Client: How can a minibinder grip a site that mixes oily side chains, exposed backbone and acidic groups? The target is ubiquitin-fold modifier-conjugating enzyme 1 from core chlorophytes.

Target: MAEWDSSTKEQVKKIPLLTENAGPRDTKEKWDARLKQELQALIKYIQMNKDSDTDWFTIQPQDGGKRWTGKCWYVHNYLKYEFDFQFDVPATYPAGQHPHFGFAHALCLGLAPWLAAEVPYLVEAGAIQPKV

Starting binder: MKRISYLFIKIKIKIKAGEGAEEPIKKSRERSYEKAKKKLKKMRDKIKEEFGDDEELLEEFEEMEEAFEEAFKNGSGSEIVIFVLVLVFLFSLN

This is the structural model for those sequences.
Amino acid sequence: MAEWDSSTKEQVKKIPLLTENAGPRDTKEKWDARLKQELQALIKYIQMNKDSDTDWFTIQPQDGGKRWTGKCWYVHNYLKYEFDFQFDVPATYPAGQHPHFGFAHALCLGLAPWLAAEVPYLVEAGAIQPKV
Amino acid sequence: MKRISYLFIKIKIKIKAGEGAEEPIKKSRERSYEKAKKKLKKMRDKIKEEFGDDEELLEEFEEMEEAFEEAFKNGSGSEIVIFVLVLVFLFSLN
């Protein structure tokens, strides 16, 4: 199975890359600069989704940007399913020498494909119900 | 000069389970774990192939693998944890 389909690959290219190599362990000024880039990338990704009528998630920061929470939606057989999601930023974030991918990329490359792969299974297994 | 980065983010997804949902949710959680474990192995093999003499990088990756296993152990029955794992080779590899 290919890791990502072509639609996902095209979307991820449009998400702004991050240039600040700073994480939660760095000074407040450096971490805030990284968080600004994370927010800018998220805003762009949300705009892209709204422009294509695929407004599939909301997200907000908590705990100084170290925890992010939101809701996401997936449509399967014309019914909409809703999930709460969250992630905590690891103390070692971001990883690698040039950490150009951030939270928006994680949603695009991880959460969205997970929904597409697993929501159909959970629905057919009777495990979840659509949002009323 | 070789340059890499990787994206590693753990996302918790809360499931509003219906009656009889425990087994399908468990299977979905297990599938997510196995997919992530397989991907981690591929990433480890690739890093060792390309950067096998970079002890700091290998140690950092080992720490990530340990965090992955610990996170799976601490999962609850109403949550599915996914790991977003991306290995990025940057411009200097060209």
């Amino acid at each position: 199975m290919a890791e990502w389909d072509s639609s996902t690959k095209e979307q991820v290219k449009k998400i702004p890359l991050l240039t600040e190599n700073a994480g939660p362990r760095d000074t407040k000024e450096k971490w805030d600069a990284r968080l600004k880039q994370e927010l800018q990338a998220l805003i762009k990704y949300i705009q892209m989704n709204k422009d294509s009528d695929t407004d599939w998630f909301t997200i907000q920061p908590q705990d100084g940007g170290k925890r992010w929470t939101g809701k996401c939606w997936y449509v399967h057989n014309y019914l909409k399913y809703e999930f709460d999601f969250q992630f905590d930023v690891p103390a070692t974030y971001p990883a690698g020498q040039h950490p150009h991918f951030g939270f928006a990329h994680a949603l695009c490359l991880g959460l969205a494909p997970w929904l597409a792969a697993e929501v159909p299974y959970l629905v057919e297994a009777g495990a979840i119900q659509p949002k009323v | 000069m070789k340059r890499i980065s990787y994206l590693f983010i753990k996302i918790k997804i809360k499931i509003k389970a219906g009656e009889g949902a425990e087994e399908p949710i468990k299977k979905s959680r297990e599938r997510s774990y196995e997919k992530a474990k397989k991907k981690l192995k591929k990433m480890r093999d690739k890093i060792k192939e390309e950067f096998g003499d970079d002890e700091e990088l290998l140690e950092e990756f080992e720490e990530m693998e340990e965090a992955f296993e610990e996170a799976f152990k601490n999962g609850s029955g109403s949550e599915i944890v996914i790991f977003v794992l991306v290995l990025v080779f940057l411009f200097s590899l060209n």

Consultant: Oily surfaces generally need covering, and polar groups need partners. Every structure and outcome here is computed, not measured.

Client: The swaps are all in the binder. Helix residue P24 rests on target Y121, A125 and A127, and K35 pairs with target E118. Would P24V/K35Y leave binding unaffected?

Consultant: No, predicted binding drops. Valine keeps proline's contacts, but tyrosine loses the salt bridge, a plausible cause.

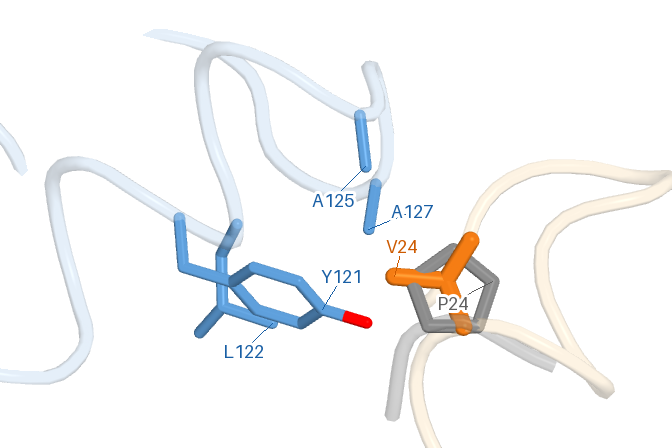
P24V near target Y121, L122, A125 and A127, with old side chains gray, new ones orange and target residues blue. Throughout, dashed lines are the polar contacts of just the one model drawn; the text counts only contacts that most of the models share.

Client: Strand residue K12 pairs backbones with target Q86, and K39 forms a salt bridge with target E3. My colleague expects K12E/K39E to bind more poorly. Do you?

Consultant: No, predicted binding is comparable. Backbone pairing survives and E12 adds a hydrogen bond to Q86; the lost bridge seems dispensable.

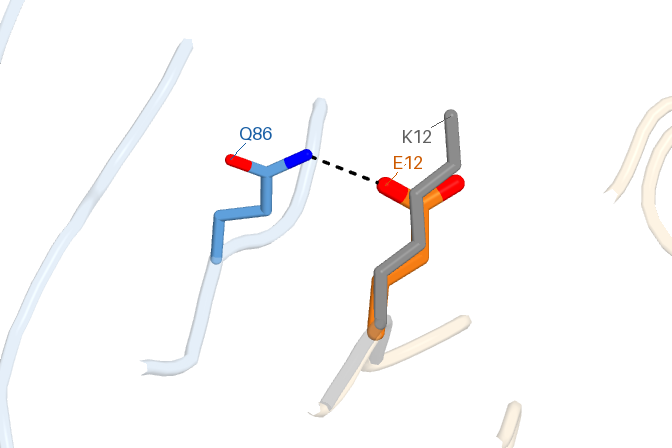
K12E beside target Q86.

Client: On the strands, L7 contacts target F101, G102, H105 and A106, and I80 contacts target W114. Is L7M/I80V predicted to be better?

Consultant: No, comparable. Both stay hydrophobic and keep their partners, though K35's bridge disappears, so that loss isn't always costly.

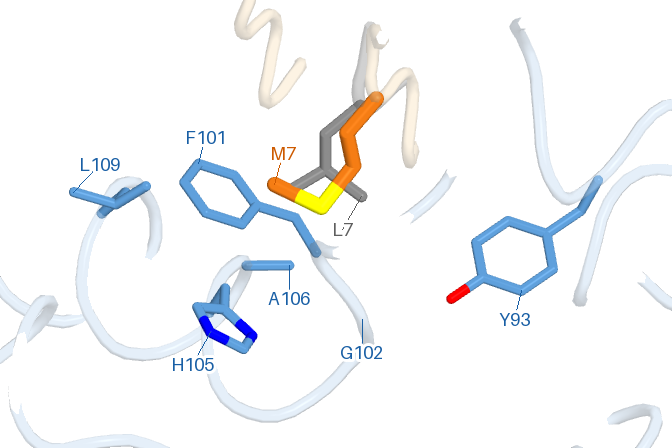
L7M among target F101, G102, H105 and A106.

Client: K35 pairs with target E118, while strand residue F91 has no lasting contact. Would K35R/F91Y leave binding unchanged?

Consultant: No, predicted binding rises, making this the best design so far. Arginine keeps the bridge and also lies against E118, while binder S28 gains target Y121 and L122. Y91 stays off the interface, so arginine's broader charged group is the likelier contributor.

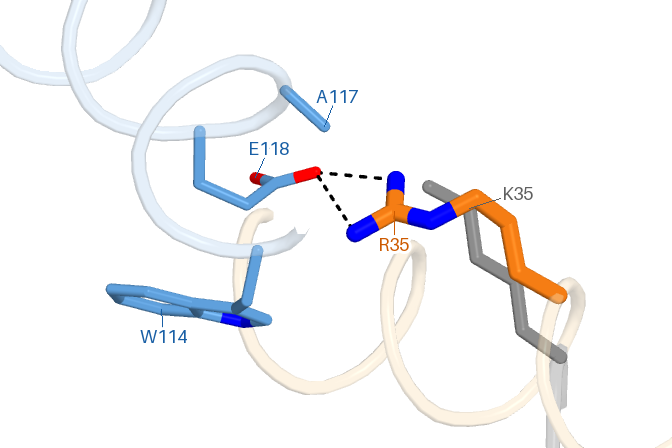
K35R near target W114, A117 and E118.

Client: Building on that, strand residue I11 covers target F85 and F87, and helix residue S28 hydrogen-bonds to target E118. Is I11T/S28N weaker, as my colleague suspects?

Consultant: Yes, far weaker in the prediction. T11 loses F87; N28 keeps its hydrogen bond but loses Y121. Threonine may cover the aromatic rings poorly, or asparagine may crowd the helix contact.

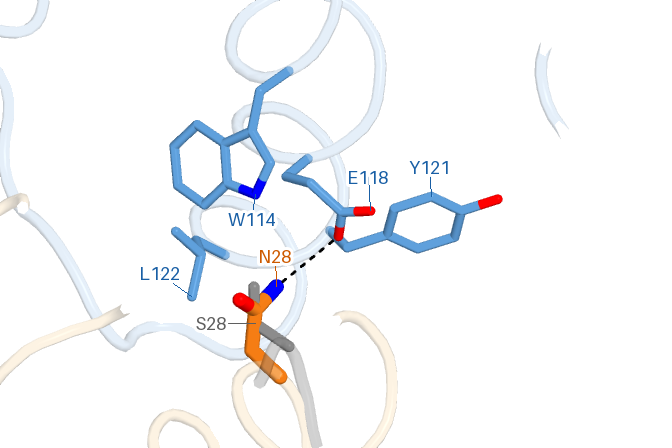
S28N near target W114, E118, Y121 and L122.

Client: Strand residue I82 sits against target L111 and W114, and L85 grazes target W4. Does I82Y/L85V come out ahead?

Consultant: No, it is predicted to be comparable. Neither new residue holds a steady contact, and the contacts don't explain that tolerance.

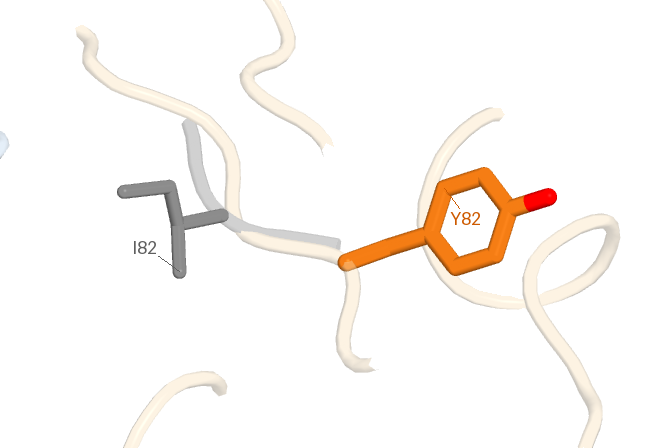
I82Y, with the old binder overlaid on the new pose and no target residue close enough to draw.

Client: Loop residue A17 brushes target A127, and helix residue K42 pairs with target E3. Would A17G/K42M leave binding unaffected?

Consultant: Essentially yes, as modelled. Glycine still brushes A127 and methionine gives up the bridge, again suggesting that pairing with E3 matters little.

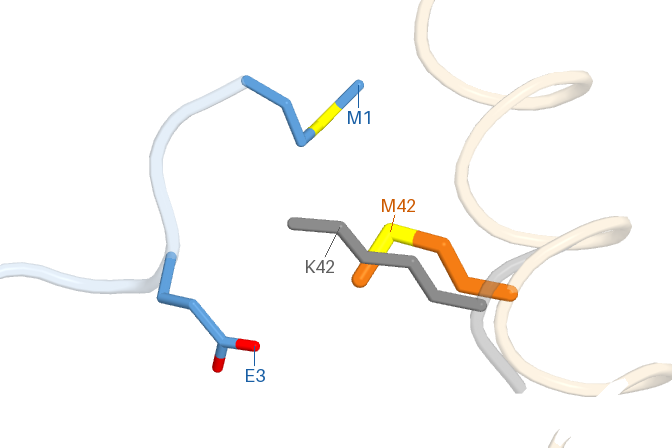
K42M near target M1 and E3.

Client: S28 touches target E118, Y121 and L122, and I80 touches target W114. My colleague thinks S28N/I80N binds more poorly. Your opinion?

Consultant: The prediction agrees, by a large margin. N28 stays on E118 but leaves Y121 and L122, and polar N80 leaves W114. Both S28N designs fare badly, although neither isolates that swap.

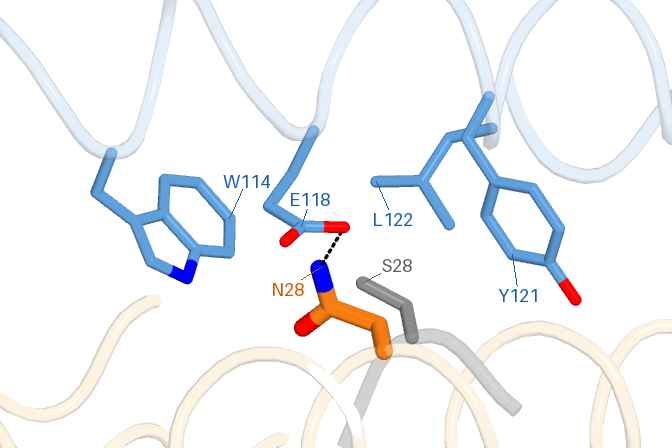
S28N beside target E118, Y121 and L122.

Client: I11 covers target F85 and F87, and R35 pairs with target E118. Is I11S/R35I the better binder?

Consultant: No, it is predicted far worse. Serine loses F85 and isoleucine cannot form the bridge, so lost hydrophobic cover and lost charge pairing probably both count.

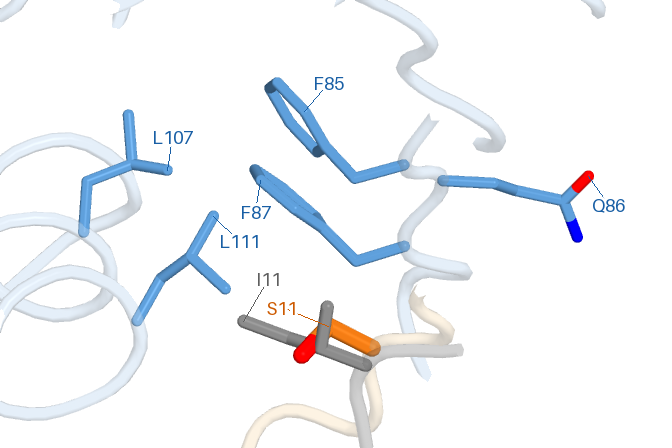
I11S near target F85, F87, L107 and L111.

Client: Loop residue G18 skims target A127, and helix residue S32 hydrogen-bonds to target W114. Would G18N/S32T leave binding as it is?

Consultant: No, computed binding rises, and this becomes the best design so far. N18 pairs backbones with A127, hydrogen-bonds to target Q129 and the G126 backbone, and lies along A127 through Q129. T32 keeps its hydrogen bond and adds packing on W114, probably through its methyl group. Either swap could contribute.

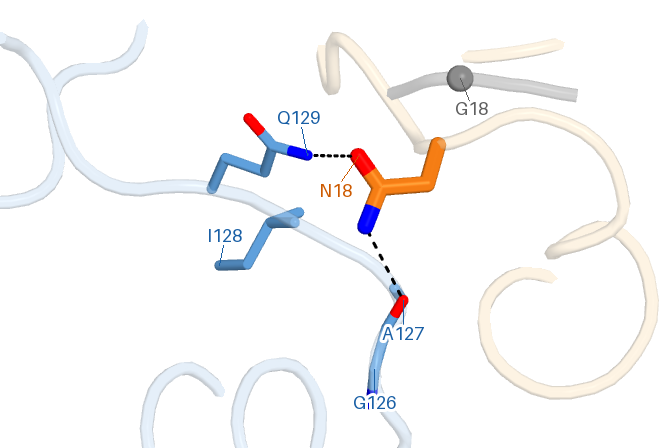
G18N beside target G126, A127, I128 and Q129.

Client: On that design's strands, I9 nestles among target F87, Y93, F103 and A106, and V84 meets target A106 and G110. Is my colleague right that I9W/V84W is weaker?

Consultant: Yes, predicted binding falls. The tryptophans keep those partners, but binder L7 loses target H105 and binder V88 loses target F101. Their bulk may displace neighbours.

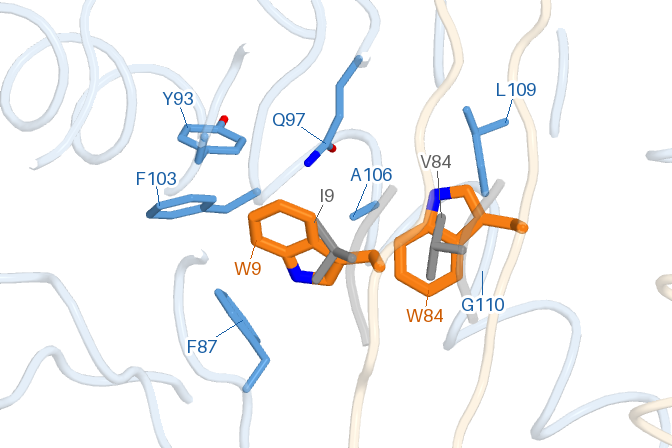
I9W/V84W among target F87, Y93, F103, A106, L109 and G110.

Client: N18 hydrogen-bonds along the target's G126 to Q129 loop, and L85 grazes target W4. Is N18L/L85K predicted to be better?

Consultant: No, worse. Leucine keeps the packing and backbone pairing but loses the bonds to G126 and Q129, while K85 makes no steady contact. Since L85V was tolerated, the missing amide is the likelier cause.

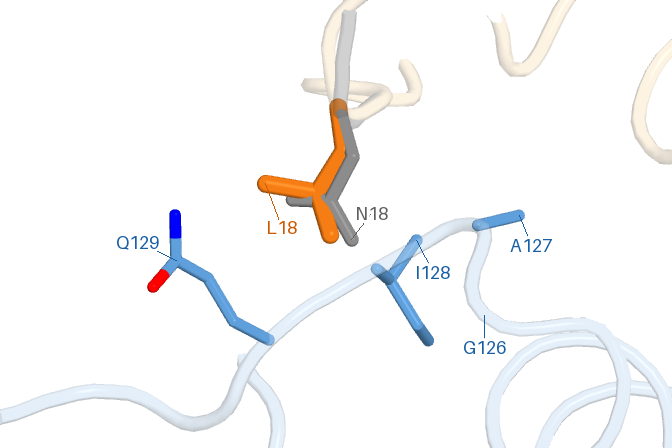
N18L beside target G126, A127, I128 and Q129.

Client: Helix residue K27 leans on target Y121, and V84 on target A106 and G110. Would K27A/V84W leave binding unaffected?

Consultant: No, modelled binding drops. A27 still touches Y121. W84 spreads onto target H105 and L109, while binder L7 again loses H105, which suggests crowding.

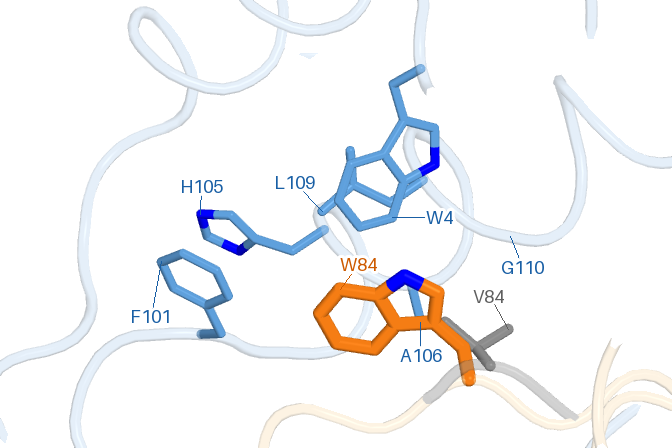
V84W near target H105, A106, L109 and G110.

Client: R35 pairs with target E118, and I80 rests on target W114. My colleague expects R35I/I80F to bind more poorly. Do you agree?

Consultant: Yes, so does the prediction. F80 keeps W114, but I35 trades E118 for target M1. Losing arginine's bridge is a plausible cost in both R35I designs.

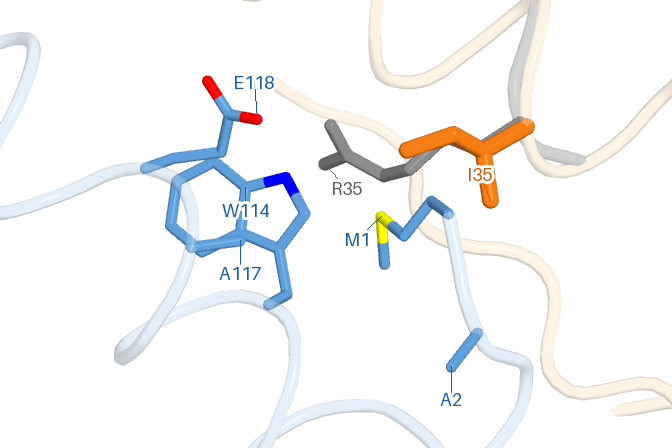
R35I near target M1, W114 and E118.

Client: On the first strand, R3 packs against and hydrogen-bonds to target H98, and F8 brushes target P90. Is R3E/F8V better?

Consultant: No, predicted binding is similar. V8 loses its faint contact, and glutamate retains a hydrogen bond to H98, perhaps because histidine can both donate and accept.

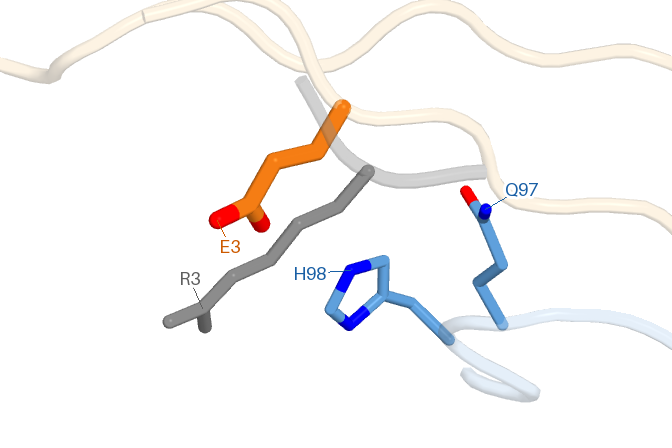
R3E beside target Q97 and H98.

Client: F8 only brushes target P90, as E60 on the second helix does target A95 and G96. Would F8Y/E60N leave binding unchanged?

Consultant: Essentially yes, by prediction. Y8 still brushes P90 and N60 has no lasting contact; both positions seem peripheral.

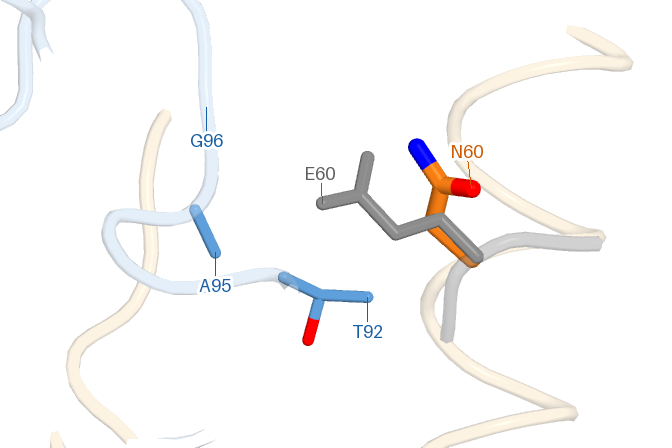
E60N near target T92, A95 and G96.

Client: P24 rests on target A125 and A127, and strand residue L90 skims target H98 and H100. Is P24K/L90M weaker, as my colleague believes?

Consultant: No, computed binding is comparable. Lysine keeps proline's partners, probably through its hydrocarbon stem, and methionine settles against the histidines without evident benefit.

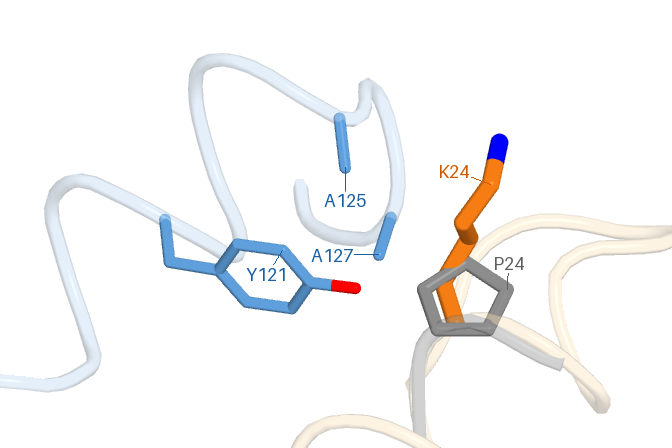
P24K near target Y121, A125 and A127.

Client: Strand residue Y6 lies on target A95 and G96, and L85 grazes target W4. Is Y6I/L85Q predicted to be better?

Consultant: No, comparable. Both replacements keep those contacts, so the aromatic ring appears unnecessary.

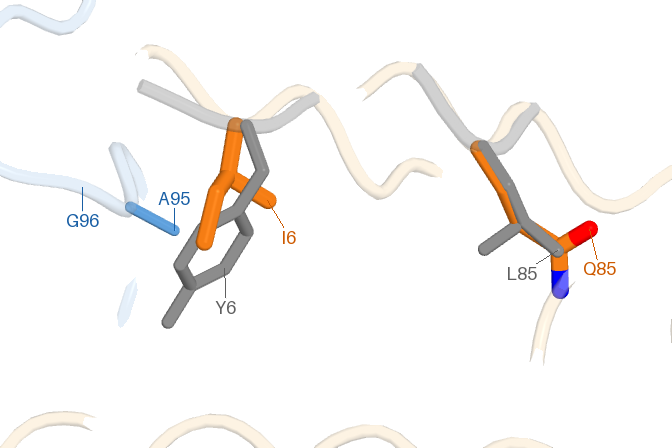
Y6I beside target A95 and G96.

Client: Which design is best overall, and what does this target want?

Consultant: The one carrying G18N/S32T/K35R/F91Y, predicted to bind far better than the start, with a confidently modelled interface.

Final binder: MKRISYLFIKIKIKIKANEGAEEPIKKSRERTYERAKKKLKKMRDKIKEEFGDDEELLEEFEEMEEAFEEAFKNGSGSEIVIFVLVLVFLYSLN

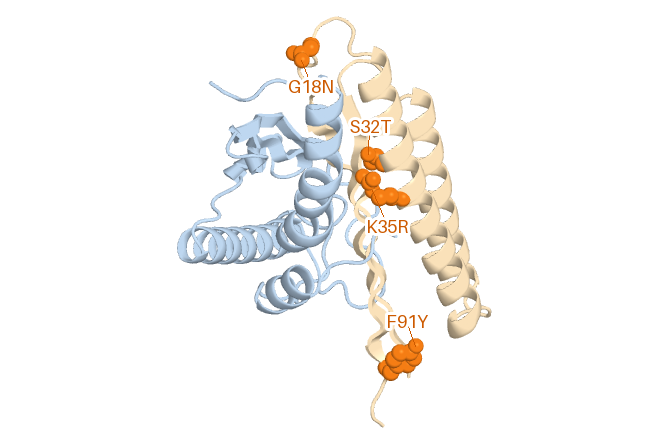
The final complex, with the target pale blue, the binder pale orange and changed side chains as orange spheres.

Consultant: The predictions favor binder strands that pair with the target backbone at D84, Q86 and Q97 and lay moderate-sized hydrophobic side chains over its oily face: L7 on F101, I9 and I11 around F87, V84 against A106 and G110, and a nonpolar residue at 80 on W114. On the binder's helix they favor small S28 and arginine at 35 facing target E118, with T32 on W114. In its loop they favor N18, whose amide can bond to the target's G126 to Q129 stretch.

They argue against small polar residues at binder position 11, asparagine at 28 or 80, tryptophan at 9 or 84, uncharged residues at 35 and leucine at 18. Every swap came paired with another, so each individual preference remains an inference.